User: Which surface does this nanobody cover on its target, a ubiquitin-like domain-containing protein from Meloidogyne?

Target: LLLLKPTARMQMPVLKKHPWIPLAQGIIQVIVKDTYRDSKMAIQMQPNDTILGLKNKIAERNGVSTDTQRLVFRGQQLENNYTLSHYNIVDNTSVDLVMRCQGGEI

Starting nanobody: QVQLVESGGGLVQAGGTLKLSCAASGSISSFDRLAWYRQAPGKQRELVASIYNMGLTVYADSVKGRFTISKDNAENTLYLRMNSLKPEDTAVYYCKASKDYPDDDYDYWGQGTQVTVSS

Expert: It covers a face of strands and adjoining loops, where the target's hydrophobic V72 and V98 lie among charged K33, D38 and D96, beside the T35 to R37 loop. Every structure and outcome here is computed, and none is measured in an assay. Numbering runs sequentially along each chain, without an antibody scheme. Each candidate is built from and compared with the incumbent, the best design so far.

User: What does Y52->V do in the binder's CDR2?

Expert: Predicted affinity decreases sharply. Tyrosine lies against target V72 and hydrogen-bonds to D96. Valine is shorter and has no hydroxyl, which probably explains why the candidate finds no reliable pose.

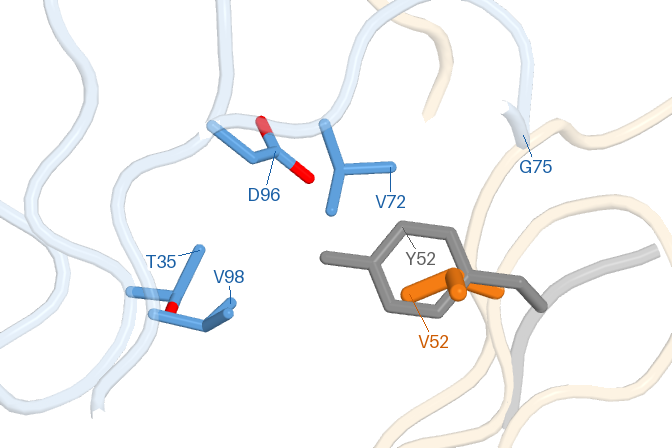
Y52->V overlaid on the earlier pose near target V72 and D96, with the old side chain gray, the new one orange and target residues blue. Throughout, dashed lines are the polar contacts of just the one model drawn; some don't hold up in repeat predictions, and the text doesn't count them.

User: And R33->Q in CDR1?

Expert: Predicted binding is greatly reduced. Arginine rests on target T35 and forms a salt bridge with D96, which neutral glutamine cannot do. The complex can no longer be modelled with confidence.

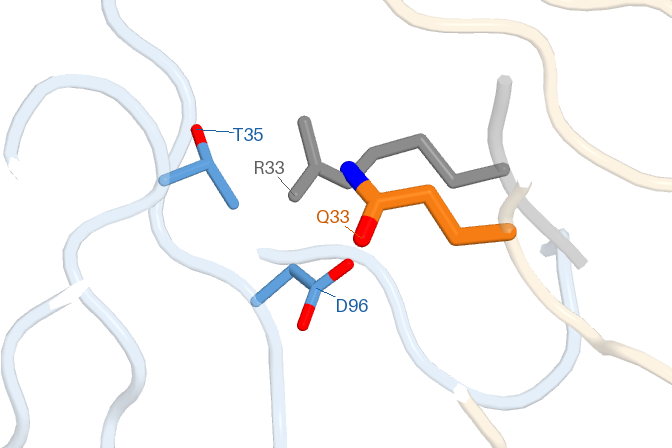
R33->Q near target T35 and D96.

User: How does D100->Q in CDR3 fare?

Expert: Predicted affinity increases, making this the incumbent. Aspartate pairs with target K33 but sits near the equally negative D96. Glutamine hydrogen-bonds to D96 and the R74 backbone and touches F73, apparently turning repulsion into attraction. Binder D107 now pairs with target K33, and binder D32 meets R74, though binder R45 loses its bridge to D38.

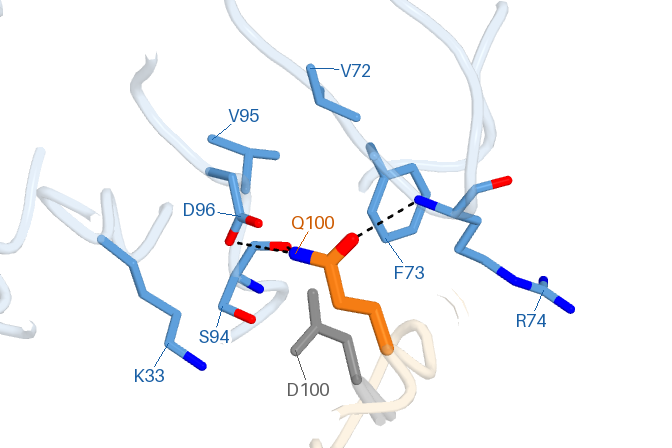
D100->Q among target K33, F73, R74 and D96.

User: What about Y59->W in CDR2?

Expert: Predicted binding is essentially unchanged. Tyrosine grazes target G103, while the larger tryptophan covers G103 and G104. These added contacts with the target's tail bring no clear benefit, so the incumbent stays.

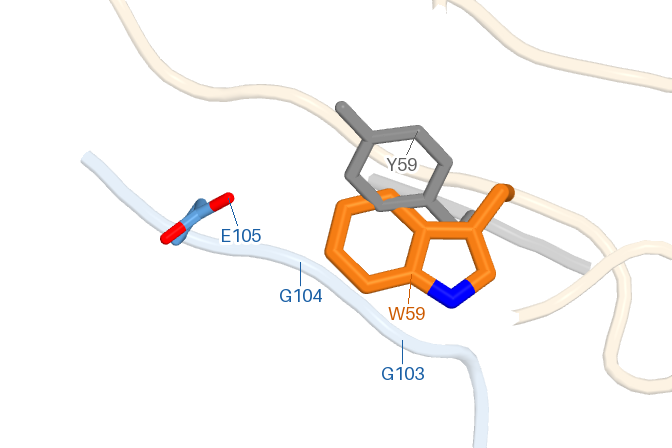
Y59->W beside target G103, G104 and E105.

User: What happens with R33->K?

Expert: It is expected to hurt. Lysine keeps the salt bridge to target D96 but loses the packing on T35. With the glutamine result, this suggests that both arginine's charge and its broad, flat tip matter.

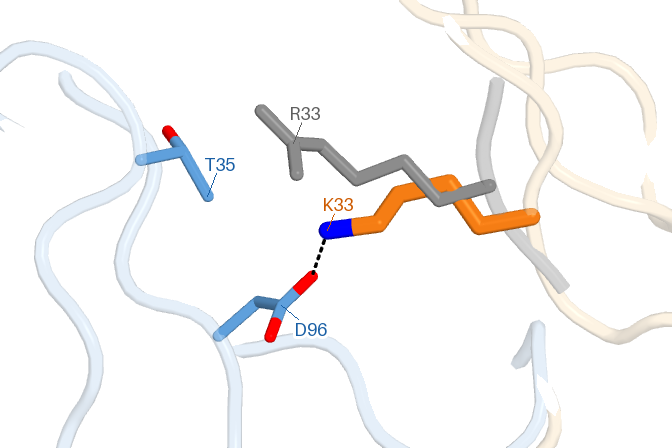
R33->K near target T35 and D96.

User: And R33->G + Y52->R + Q100->L?

Expert: The modelled interface deteriorates severely, leaving no dependable pose. All three original side chains bond to target D96, so losing that network is a plausible cause, though the changes' shares cannot be separated.

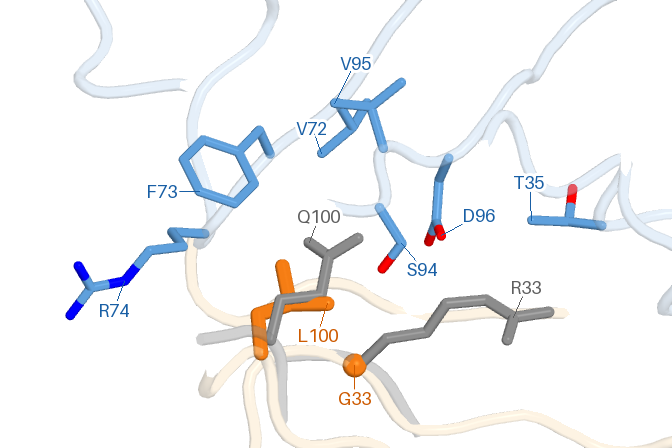
Q100->L and R33->G overlaid on the earlier pose near target T35, F73 and D96.

User: What does Y59->A do?

Expert: Predicted affinity holds about level, and the incumbent stays. Alanine gives up tyrosine's faint touch on target G103. Since large and small side chains fare alike, this position seems to contribute little.

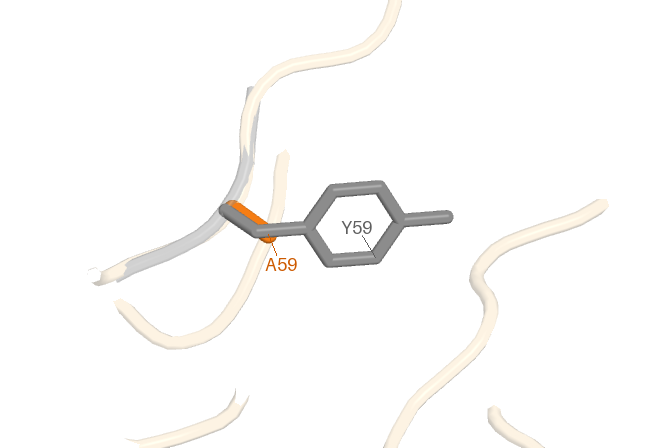
Y59->A, with the old binder overlaid on the new pose and no target residue close enough to draw.

User: How about N53->S + D104->S + Y106->E, across CDR2 and CDR3?

Expert: Predicted binding is greatly improved, and all three are carried forward. None of the old residues holds a steady contact, and of the new ones only S53 brushes the target, at G75. Elsewhere, binder Y52 gains packing on V98, M54 meets V72, and R45 regains its bridge to D38. The loops may settle better, but no single change can be credited.

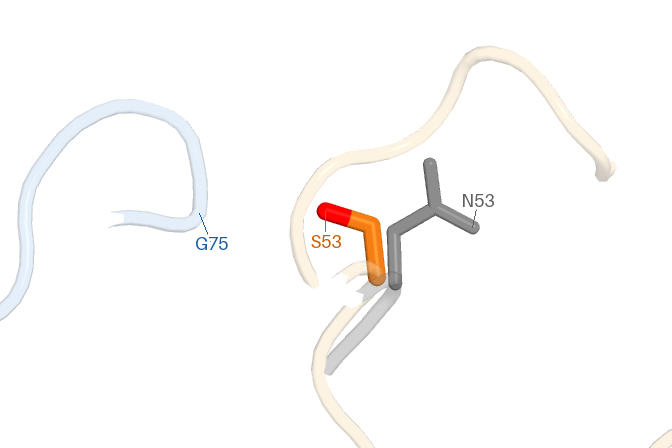
N53->S beside target G75.

User: What about Y52->R alone?

Expert: It is predicted to destabilize the complex strongly, and no trustworthy pose emerges. Arginine could in principle pair with target D96, but probably cannot replace a ring that fits against V72 and V98 while its hydroxyl bonds to D96.

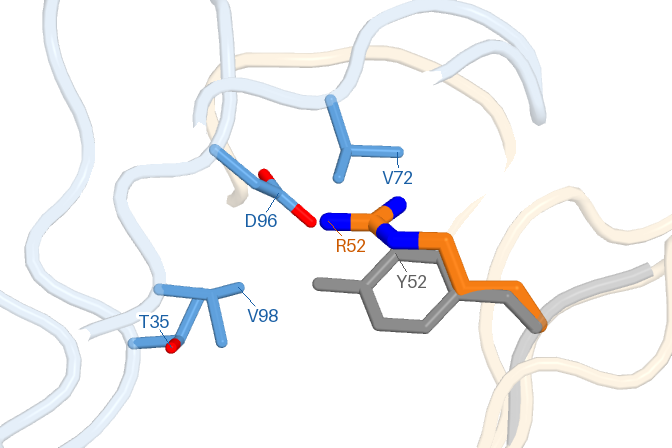
Y52->R overlaid on the earlier pose near target V72, D96 and V98.

User: And D103->G in CDR3?

Expert: The modelled interface improves, giving a new incumbent. Aspartate only skims target D91 and N92, whereas glycine's backbone hydrogen-bonds to T93, and binder P102 gains contact with N88. Removing an acid near D91 and freeing the backbone may let the loop sit closer. Binder Q44 and R45 lose contacts with R37 and D38, yet the balance is favorable.

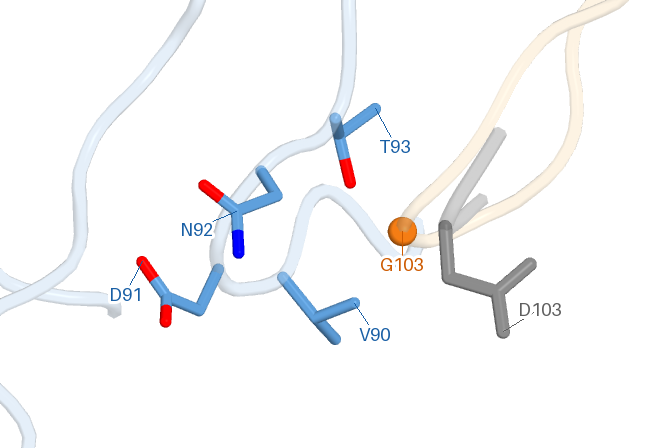
D103->G beside target D91, N92 and T93.

User: What does the binder's G103->M do?

Expert: Predicted affinity decreases. Methionine makes only glancing contacts along target V90 to T93, and the backbone hydrogen bond to T93 passes to binder P102. A side chain here seems to shift the loop.

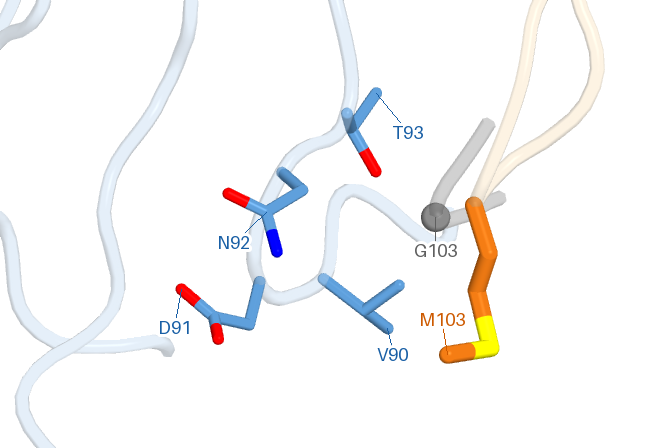
G103->M along target V90 to T93.

User: And G103->Q?

Expert: Predicted binding is reduced. Glutamine leans on target V90, while binder P102 again takes over the T93 bond and here loses N88. Polar and hydrophobic replacements both trail glycine, pointing to size or backbone flexibility as the issue.

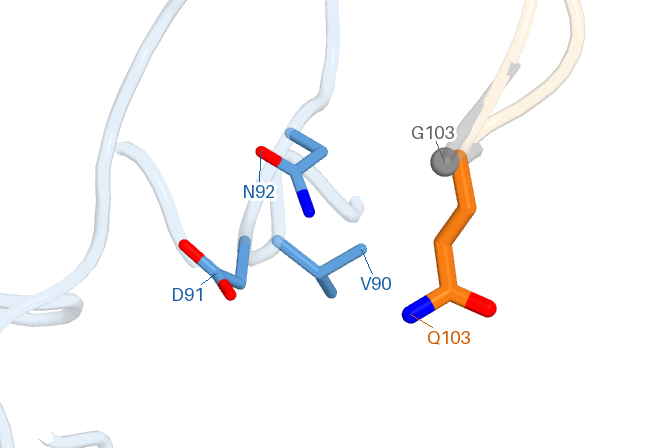
G103->Q near target V90, D91 and N92, with the old binder overlaid on the new pose.

User: How does P102->S in CDR3 compare?

Expert: It is expected to make little difference, so proline stays. Its ring nestles against target R74 and N88, whereas serine hydrogen-bonds to the N88 backbone, apparently an even trade.

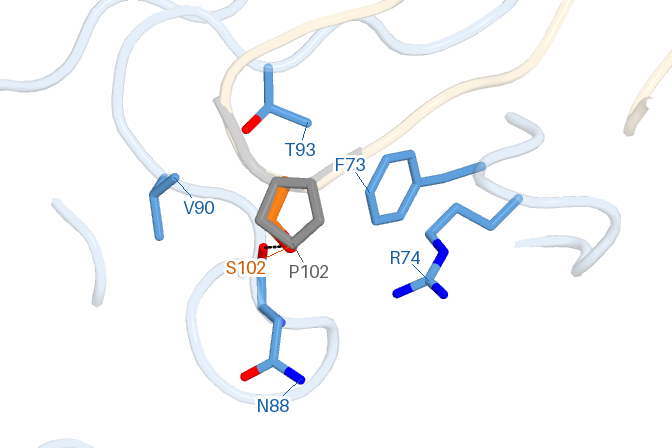
P102->S near target R74 and N88.

User: What about D32->E + Y52->E + G103->F?

Expert: Predicted affinity falls steeply, with no credible pose. The changes replace binder residues that contact target R74, V72, D96 and T93. An acid in place of tyrosine beside D96 is a likely liability, but it is not tested alone.

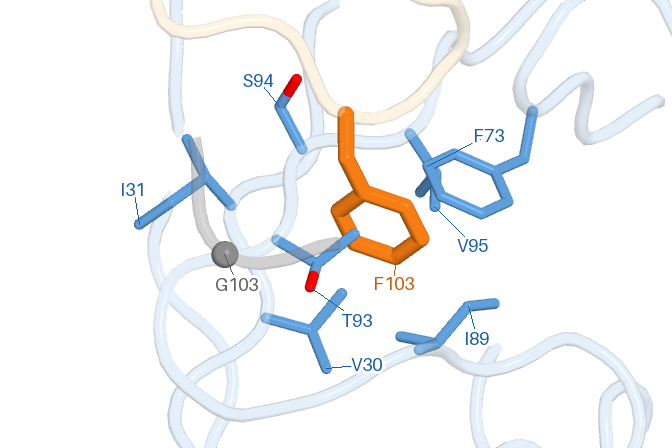
G103->F overlaid on the earlier pose near target F73, I89 and T93.

User: And Y101->S + G103->Y + D105->F, all in CDR3?

Expert: Together they are expected to hurt. Position 101 touches the target lightly either way. Tyrosine at 103 trades the T93 bond for packing on V90. Phenylalanine lies against target K40 and S94 but forfeits aspartate's salt bridge to K33 and hydrogen bond to S94. The new packing seems not to repay the lost polar bonds.

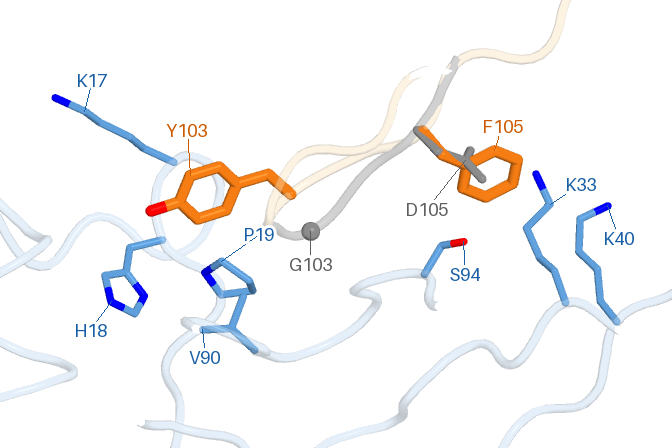
G103->Y and D105->F near target K33, K40, V90 and S94, with the old binder overlaid on the new pose.

User: What does P102->T do?

Expert: Predicted binding is about unchanged, and the incumbent stays. Threonine keeps contact with target N88 but not R74. Binder R33 also loses its bridge to D96, and the contacts do not explain why that carries no evident cost.

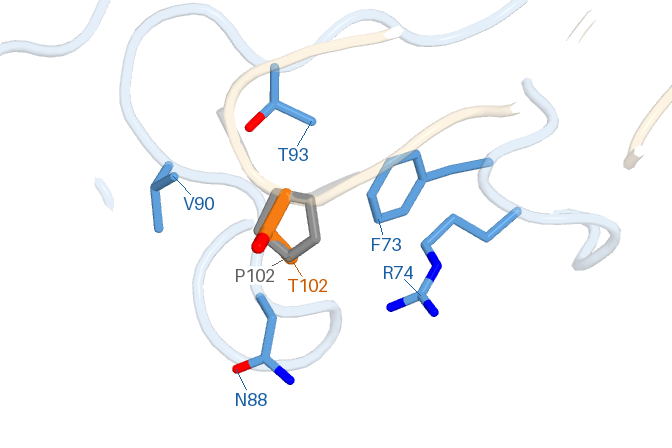
P102->T near target R74 and N88.

User: How about K96->F + Y101->K + G103->Y in CDR3?

Expert: The modelled interface deteriorates markedly. Binder K96 bridges to target D38, despite lying near K33, while phenylalanine makes no lasting contact. Lysine at 101 barely reaches target R74 and N92, and tyrosine at 103 bonds through its backbone to N92 instead of T93. The lost bridge may matter, but no change is isolated.

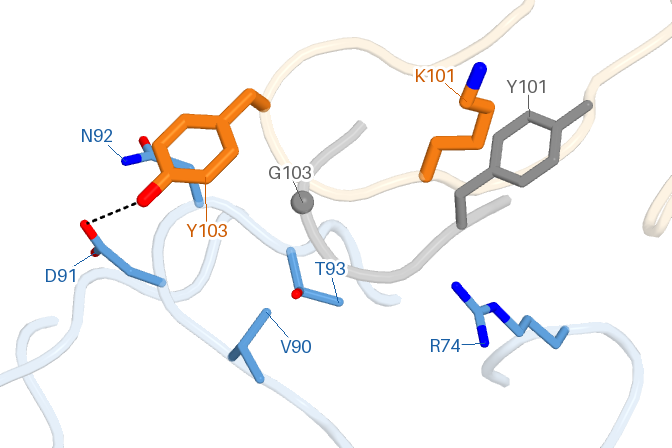
G103->Y and Y101->K near target R74, N92 and T93.

User: Which design comes out best, and what does this target want?

Expert: The best carries N53->S + D100->Q + D103->G + D104->S + Y106->E. Its predicted binding is greatly improved over the start, with a confidently modelled interface.

Final nanobody: QVQLVESGGGLVQAGGTLKLSCAASGSISSFDRLAWYRQAPGKQRELVASIYSMGLTVYADSVKGRFTISKDNAENTLYLRMNSLKPEDTAVYYCKASKQYPGSDEDYWGQGTQVTVSS

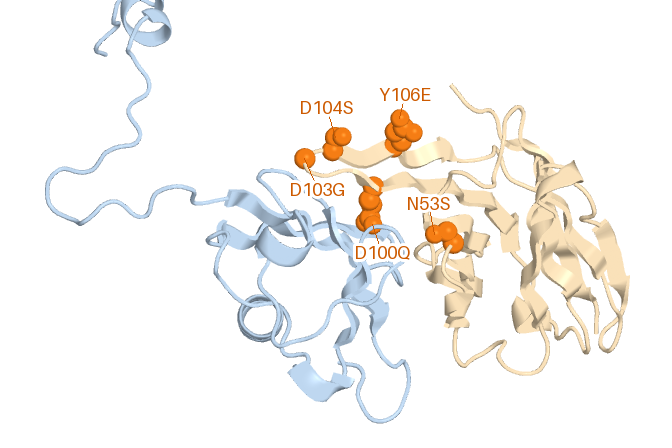
The whole final complex, with the target pale blue, the binder pale orange and side chains that differ from the start as orange spheres.

The predictions favor surrounding target D96 with three binder side chains: arginine at 33, which also packs on T35; tyrosine at 52, which also covers V72; and neutral, hydrogen-bonding glutamine at 100. They favor glycine at binder 103, against target T93, and the combination of S53, S104 and E106.

The best model also pairs binder D105 and D107 with target K33, and binder K96 with D38, while framework Y37, E46, L47 and W109 hold the target's T35 to D38 stretch. None of these is tested alone.

Binder positions 59 and 102 tolerate the changes tried. The predictions argue against replacing binder R33 or Y52, placing an acid at 100 beside target D96, or adding a bulky side chain at 103.